# Designing a nanobody against a DUF4806 domain-containing protein

The target, a DUF4806 domain-containing protein from Allacma fusca: MEHRPNAIMDVDADDIDFELLPFNNENDLRIFAEKLASDKALRYKTVQRFESFGGRKLSLQVGAILSDLLTDELAKTFSWLGQRGNANFSQLRLQKPIYAAAKRTAKEAGVVTQIQVKEAIENWLRHARDRIEAKKKKR

The starting nanobody, numbered sequentially along its chain: QVQLAESGGGLVQPGGSLRLSCSASGGYFLLDDVGWYRQAPGKQRELVASIGMDSSGKTNYADSVKGRFTISRDNVEKRVYLEMNNLKPEDTAVYYCNAERSFDFYWGQGTQVTVSS

The two are predicted to dock like this:
């Protein structure tokens, strides 16, 4: 019955591939995204890390992944397509490993779609300024 | 769903050779790459070799196996092979066939390779 890869390895905070997370500048985030295209071992580790955040709802898992990956100060400089002078998030192609991880968390085919992942990312990016303001209130 | 099956493991003396085979069913031609990982007791699973499934057939090898192992594919039989030569005791592990399609990873059940005198 369970023939899928399901060995969730402990995410090691000391793993050198992820030691710079969260990224606070666009150049480091782009370098990471470029490495994913050429490094099979990194692609595998990345999906495992993203899956480890889990969650009962897609939006919560996506938010946890993105908060692990980049700071809110960096996030506020992005939009999905880079409109109005923003950096273009979709060009990083990070929605692909996020989608793969979300599918593994859901366990059932067809429950999670690519459009749902895109919408969750867009929503998270759009509210970056709200999250920054919420942190100021707690200070 | 892609299913992977390994064969060709066994017990061999140091300096010996083995050839692992991985068959893929349910989507062989949709895969981005196929490769081999290995895991020794108490260690993390590590990439050994991979081969791209596009026309370039680009291969990658772990440093520890370069010059000794060769990965290849047979698209007619829908198999990927790992030829292992000059085997050393430190090559002892369970070897897993692995395939990837757009960040989805598929695994075989593993085949034991033991290099012992």
């Amino acid at each position: 019955m369970e023939h899928r890869p399901n060995a969730i390895m402990d995410v090691d905070a000391d793993d050198i591939d992820f030691e710079l997370l969260p990224f606070n500048n666009e150049n480091d985030l782009r370098i990471f995204a470029e490495k994913l295209a050429s490094d099979k071992a990194l692609r595998y580790k990345t999906v495992q890390r993203f899956e480890s955040f889990g969650g009962r709802k897609l939006s919560l898992q996506v938010g946890a992944i993105l908060s692990d990956l980049l700071t809110d100060e960096l996030a506020k400089t992005f939009s999905w397509l880079g409109q109005r002078g923003n950096a273009n998030f979709s060009q990083l192609r990070l929605q692909k490993p996020i989608y793969a991880a979300a599918k593994r968390t859901a366990k059932e085919a067809g429950v999670v779609t690519q459009i749902q992942v895109k919408e969750a990312i867009e929503n998270w990016l759009r509210h970056a300024r709200d999250r920054i303001e919420a942190k100021k209130k707690k200070r | 769903q892609v299913q992977l099956a390994e064969s060709g493991g066994g017990l061999v003396q140091p300096g010996g050779s083995l050839r692992l085979s991985c068959s893929a069913s349910g989507g062989y031609f949709l895969l981005d790459d196929v490769g081999w990982y290995r895991q020794a007791p108490g260690k993390q699973r590590e990439l050994v070799a991979s081969i791209g499934m596009d026309s370039s057939g680009k291969t990658n090898y772990a440093d520890s196996v370069k010059g000794r192992f060769t990965i290849s594919r047979d698209n007619v039989e829908k198999r990927v092979y790992l030829e292992m030569n000059n085997l050393k005791p430190e090559d002892t592990a369970v070897y897993y066939c692995n395939a990837e399609r757009s960040f989805d990873f598929y695994w075989g059940q593993g085949t034991q390779v033991t290099v012992s005198s």

All structures and binding effects here are predicted by computer, not measured in a laboratory.

## The CDR3 loop

Is predicted binding to the target enhanced by the p.Glu100His/p.Phe105Met mutant?

No, it is greatly diminished. In the starting design, the binder's Glu100 forms salt bridges with target Lys40 and Arg43, while its Phe105 rests against target Arg43 and Tyr44. Histidine gives up the negative charge and methionine the flat ring, and the mutant has no reliable modelled position on the target. Both mutations are dropped.

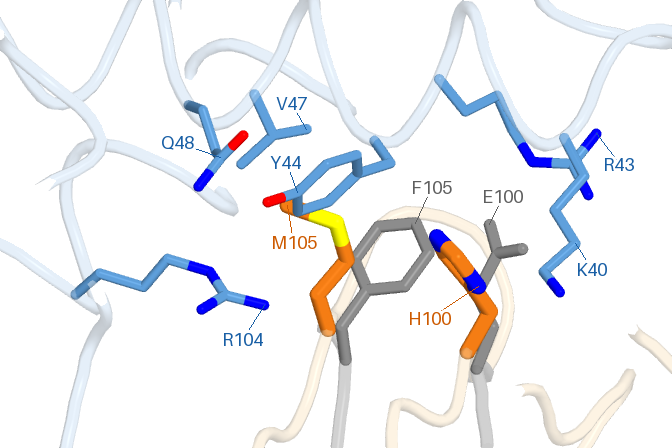
The p.Glu100His/p.Phe105Met mutations near target Lys40, Arg43 and Tyr44, with old side chains gray, new ones orange and target residues blue. In every panel, a dashed line is a polar contact in that particular model; the text follows the consensus of the predictions, so the two can differ.

If we introduced p.Phe103Tyr/p.Phe105Tyr, should we expect the binder to improve?

No, expect a steep decline. The binder's Phe103 nestles among target Leu36, Arg43, Val47, Lys96 and Pro97, where even the charged residues offer long hydrocarbon stems. With a hydroxyl added to this ring and to binder residue 105, no dependable complex emerges. Burying a polar group may be costly at either site.

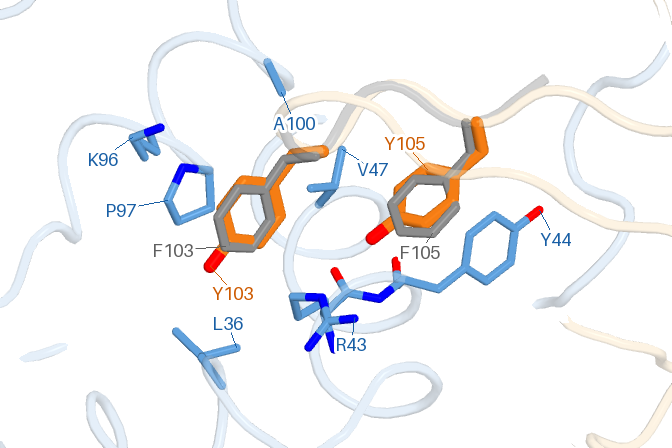
The p.Phe103Tyr/p.Phe105Tyr mutations beside target Leu36, Arg43, Tyr44, Val47 and Pro97.

## CDR1 and CDR2

Is predicted binding lower or higher after p.Phe29Arg/p.Ser56Lys?

Neither; it is essentially the same. Binder positions 29 in CDR1 and 56 in CDR2 make no lasting contact with the target before or after, which probably explains why the added positive charges matter so little. The starting design remains the best design so far.

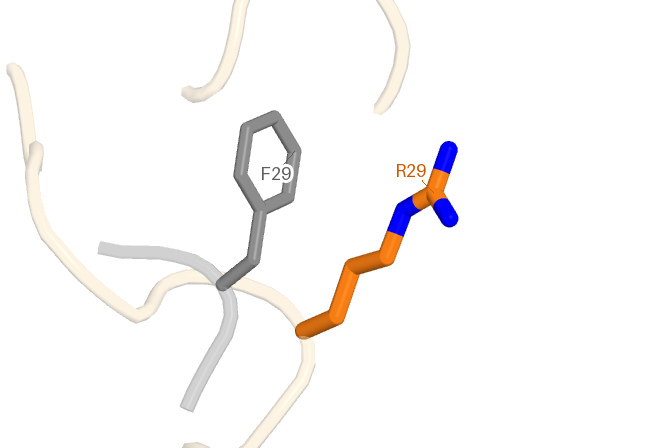
The p.Phe29Arg mutation, with no target residue near enough to be drawn.

## CDR3 along the target's helices

How would you characterise the impact of p.Glu100Gln/p.Asp104Gln on the bound state?

The modelled bound state is severely destabilised. Two binder acids become neutral amides: Glu100, which pairs with target Lys40 and Arg43, and Asp104, which pairs with target Lys103. The binding geometry becomes uncertain, plausibly because this basic surface needs some opposing charge.

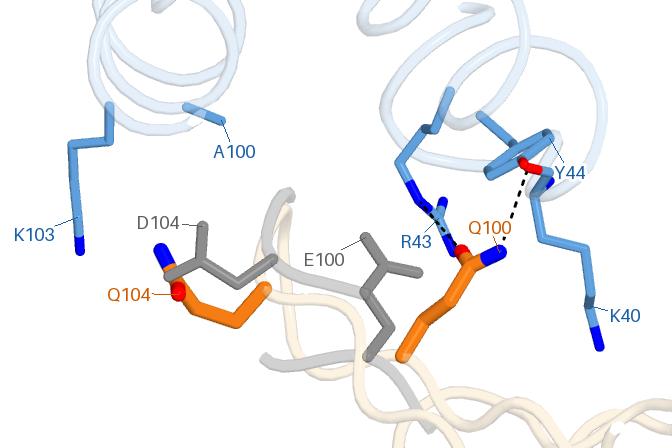
The p.Glu100Gln/p.Asp104Gln mutations near target Lys40, Arg43 and Lys103.

Does p.Phe103Tyr/p.Phe105Trp improve predicted binding, or is it a liability?

It's a liability. The binder's Tyr103 gains target Ala100 but loses Leu36, and its Trp105 keeps target Arg43 and Tyr44 while reaching Val47 and Arg104. Meanwhile, the binder's framework residues Leu47 and Trp107 lose touch with target Lys40 and Tyr44, respectively. The larger rings may gain local contact at the expense of the overall fit, and neither is kept.

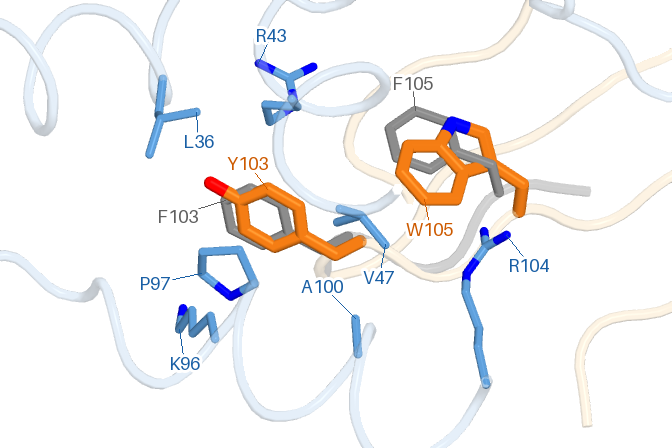
The p.Phe103Tyr/p.Phe105Trp mutations among target Leu36, Arg43, Val47, Ala100 and Arg104.

Is predicted binding enhanced by the p.Ser102Glu/p.Phe103Asp mutant?

No, it is sharply diminished. The binder's Ser102 only grazes target Lys96 and Ala100, whereas its Phe103 is extensively packed. Two acids might seem to suit the nearby positive charges, yet no trustworthy arrangement results. Aspartate is probably a poor substitute for a ring lying against hydrocarbon.

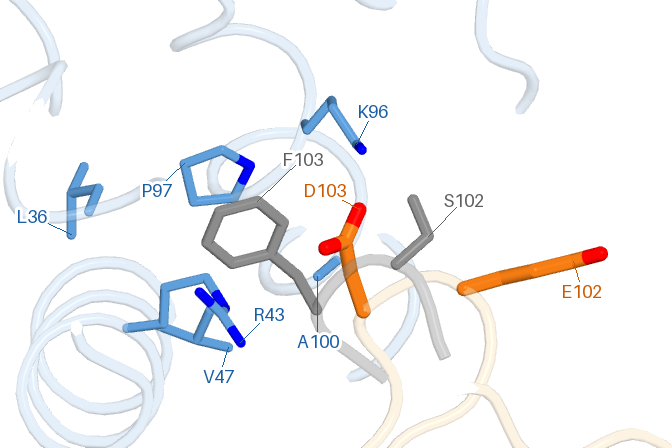
The p.Ser102Glu/p.Phe103Asp mutations near target Leu36, Arg43, Lys96 and Ala100.

If we introduced p.Glu100Asp/p.Phe103Gln, should we expect the binder to improve?

No, expect a large decline. Aspartate keeps the charge at binder position 100 but has less reach toward target Lys40 and Arg43, and glutamine puts a polar amide where the ring meets target Val47 and Pro97. Either could explain why the mutant cannot be placed with confidence.

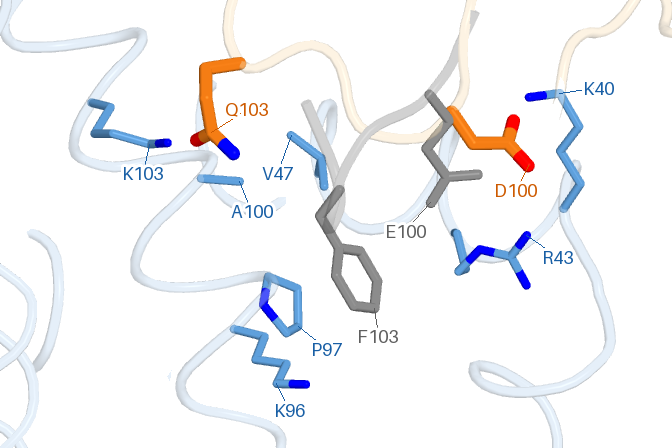
The p.Glu100Asp/p.Phe103Gln mutant laid onto the earlier design's pose, near target Lys40, Arg43, Val47 and Pro97.

Is predicted binding lower or higher after p.Asp104Met/p.Phe105Tyr?

Much lower. The binder gives up the acid facing target Lys103 and adds a hydroxyl to the ring lying on target Arg43 and Tyr44. No reliable complex is found. Tyrosine at binder position 105 again accompanies a large loss, though its share is unknown.

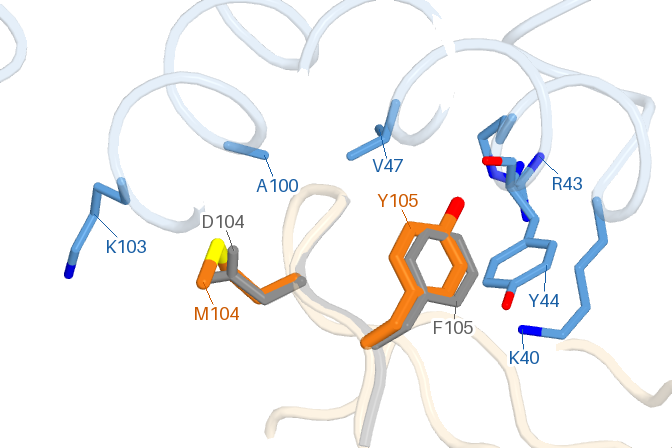
The p.Asp104Met/p.Phe105Tyr mutations near target Arg43, Tyr44 and Lys103.

How would you characterise the impact of p.Phe103Ser/p.Asp104Glu on the bound state?

It is predicted to be strongly destabilised, leaving the binder's position unresolved. Glutamate could in principle still pair with target Lys103, so suspicion falls more on serine, which is too small to span target Leu36, Val47 and Pro97 as phenylalanine does.

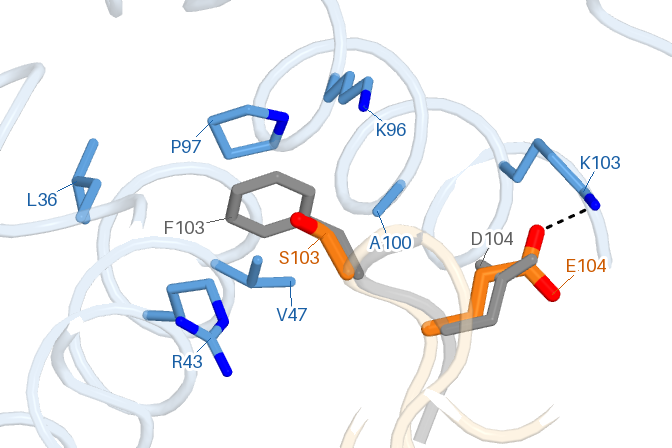
The p.Phe103Ser/p.Asp104Glu mutations near target Leu36, Val47, Pro97 and Lys103.

## Around target Lys40 and the binder's aromatic rings

Does p.Asp33Gln/p.Phe105Val improve predicted binding, or is it a liability?

It's a serious liability. The binder's Asp33, in CDR1, forms salt bridges with target Lys40 and Arg43. Glutamine is longer and uncharged, while valine offers much less surface to target Arg43 and Tyr44 than the ring does. With no dependable structure, the two effects cannot be separated.

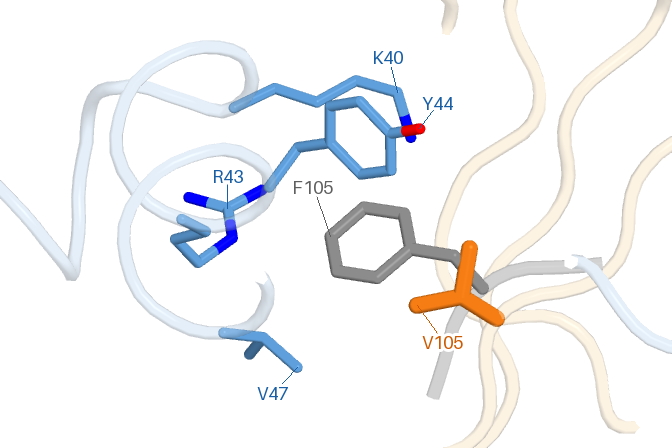
The p.Phe105Val mutation laid onto the earlier design's pose, beside target Arg43 and Tyr44.

Is predicted binding enhanced by the p.Asn98Gly/p.Phe103Leu mutant?

No, it is heavily diminished. The binder's Asn98, at the base of CDR3, hydrogen-bonds to target Lys40. Glycine removes that side chain and may loosen the loop, while leucine at 103 stays hydrophobic but lacks the ring's breadth. The mutant settles into no convincing position.

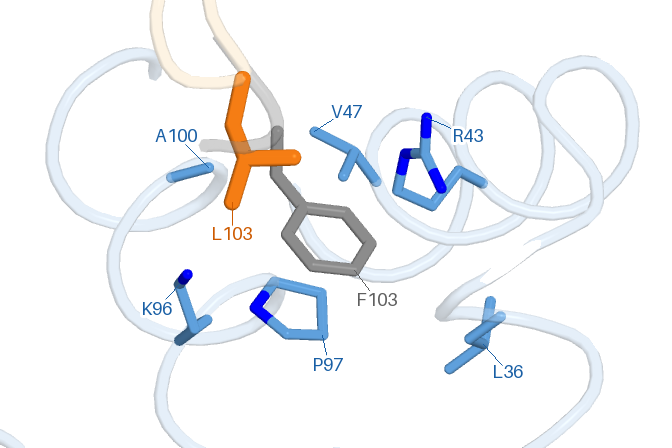
The p.Phe103Leu mutation among target Leu36, Arg43, Val47, Lys96 and Pro97.

If we introduced p.Ser102Pro/p.Phe103Tyr, should we expect the binder to improve?

No, expect a major decline, with no reliable bound structure. Proline replaces a serine that merely brushes target Lys96 and Ala100, but its rigid backbone could misdirect the neighbouring ring. Tyrosine at binder position 103 may also contribute, as every mutant carrying it loses ground.

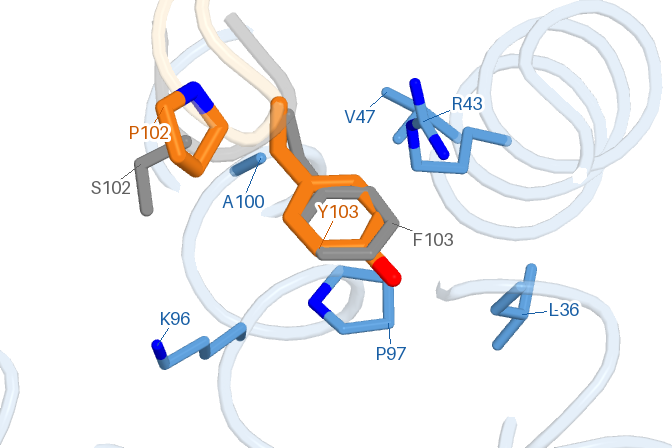
The p.Ser102Pro/p.Phe103Tyr mutations near target Lys96, Pro97 and Ala100.

Is predicted binding lower or higher after p.Phe103Ile/p.Asp104Ser?

Far lower. Branched isoleucine replaces the flat ring between target Arg43 and Pro97, and serine cannot form the salt bridge to target Lys103. The complex is too uncertain to read, but hydrophobicity alone may not suffice at binder position 103.

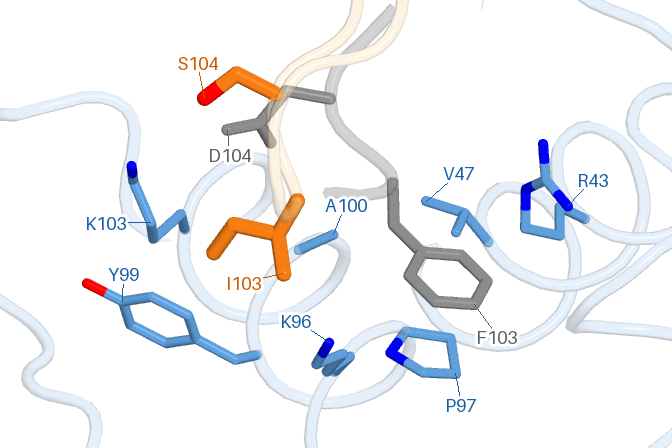
The p.Phe103Ile/p.Asp104Ser mutations near target Arg43, Pro97 and Lys103.

How would you characterise the impact of p.Ser102Arg/p.Phe103Val on the bound state?

The computed bound state is badly destabilised, and its geometry is unclear. Arginine brings positive charge to a position beside target Lys96, and valine probably underfills the space the ring occupies. The starting design is still the best design so far.

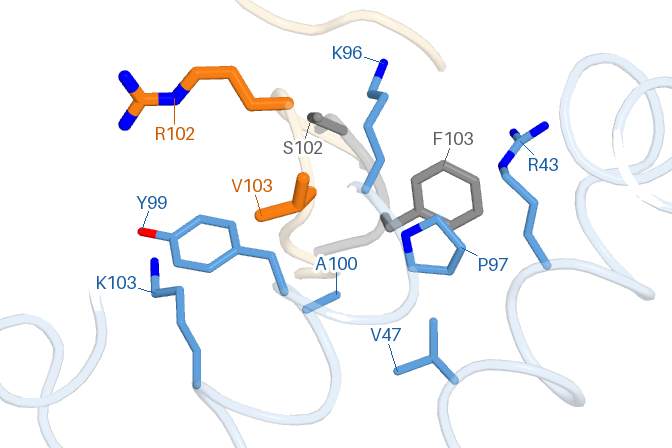
The p.Ser102Arg/p.Phe103Val mutations near target Val47, Lys96, Pro97 and Lys103.

## CDR1 together with CDR3

Does p.Val34Met/p.Asp104Val improve predicted binding, or is it a liability?

It improves predicted binding, and this mutant becomes the best design so far. The binder's Val104 gives up the salt bridge to target Lys103 and only skims target Ala100, while binder position 34 has no lasting target contact with either side chain. These contacts do not explain the gain. The binder shifts on the target, perhaps because residue 34, which usually points into a nanobody's core, alters how the loops sit. That salt bridge, at least, appears dispensable here.

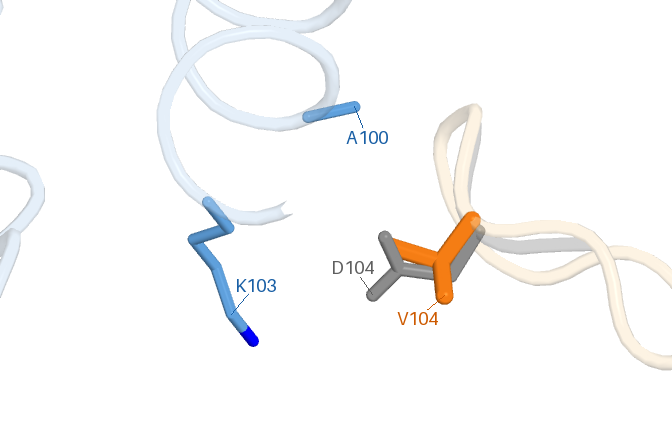
The p.Asp104Val mutation beside target Ala100 and Lys103.

Is predicted binding enhanced by adding p.Asp33Glu/p.Phe105Leu?

No, it is greatly diminished relative to the best design so far. Glutamate lengthens the acid facing target Lys40 and Arg43, and leucine removes the ring lying against target Arg43 and Tyr44. No credible complex remains, suggesting that shape matters even when charge and hydrophobicity are conserved. Both mutations are discarded.

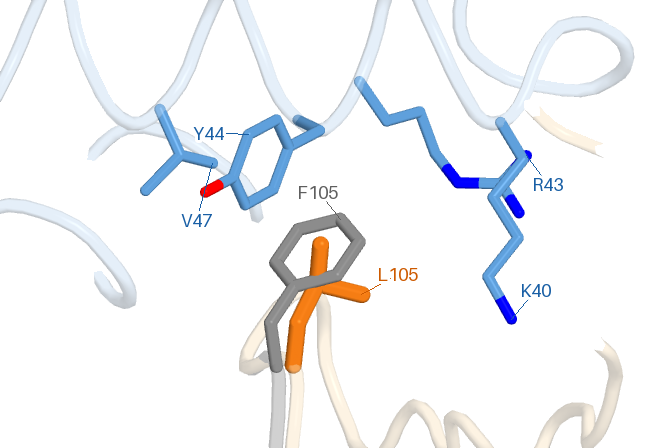
The p.Phe105Leu mutation near target Arg43, Tyr44 and Val47.

If we introduced p.Asp33Ser/p.Val104Asp, should we expect the binder to improve?

Yes, improvement is expected, and this becomes the best design so far, with Met34 retained. The binder's Ser33 trades salt bridges with target Lys40 and Arg43 for a hydrogen bond to Lys40. Its restored Asp104 pairs again with target Lys103, and its Leu47 gains contact with target Ala41. A small polar residue may suffice at 33 because the binder's Glu100 already supplies an opposing charge, but either mutation could account for the gain.

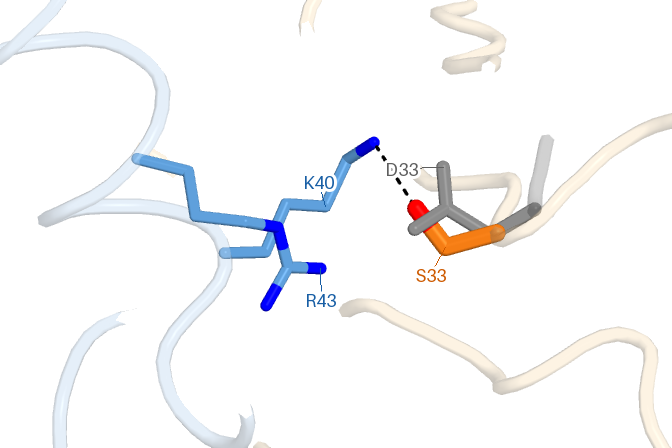
The p.Asp33Ser mutation beside target Lys40 and Arg43.

Is predicted binding lower or higher after p.Met34Asp/p.Phe105Asn?

Much lower, so neither mutation is kept. The binder's Asn105 only brushes target Glu2, Lys40 and Tyr44, where phenylalanine lies firmly against Arg43 and Tyr44. At binder position 34, methionine and aspartate alike make only slight contact with target Lys40. Lost ring packing is a likely cause, and a charge in a normally buried position may add to it.

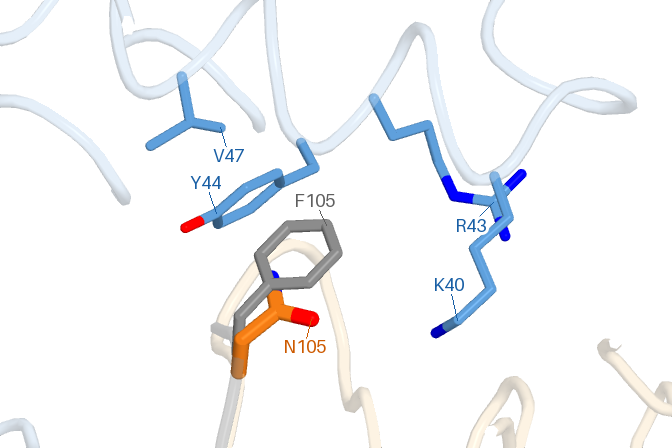
The p.Phe105Asn mutation near target Lys40, Arg43 and Tyr44.

## What the target wants from a binder

The best design overall differs from the start by p.Asp33Ser/p.Val34Met. It is predicted to bind far better, with a confidently modelled interface.

Its sequence: QVQLAESGGGLVQPGGSLRLSCSASGGYFLLDSMGWYRQAPGKQRELVASIGMDSSGKTNYADSVKGRFTISRDNVEKRVYLEMNNLKPEDTAVYYCNAERSFDFYWGQGTQVTVSS

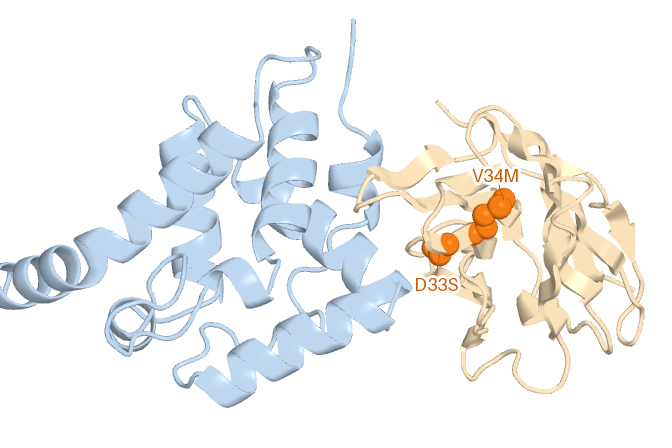
The whole final complex, with the target pale blue, the binder pale orange and the side chains that differ from the start as orange spheres.

The predictions favor two phenylalanines in the binder's CDR3: Phe103 among target Leu36, Arg43, Val47, Lys96 and Pro97, and Phe105 against target Arg43 and Tyr44. Every mutant replacing either fares worse, whether with polar, aliphatic or larger aromatic side chains, although each also carries a second mutation.

They also favor polar partners around target Lys40. The binder's Glu100 pairs with it and with target Arg43, while its Ser33 and Asn98 provide hydrogen bonds. The binder's Ser50 and Leu47 also lie against that lysine, and its Trp107 covers target Tyr44. An acid at binder position 104 suits target Lys103 but appears optional, and Met34 is present in both improved designs without a clear role at the interface.

The predictions argue against replacing either ring or shortening or neutralising the binder's Glu100, and they give no support to longer side chains at binder position 33 or a charge at 34.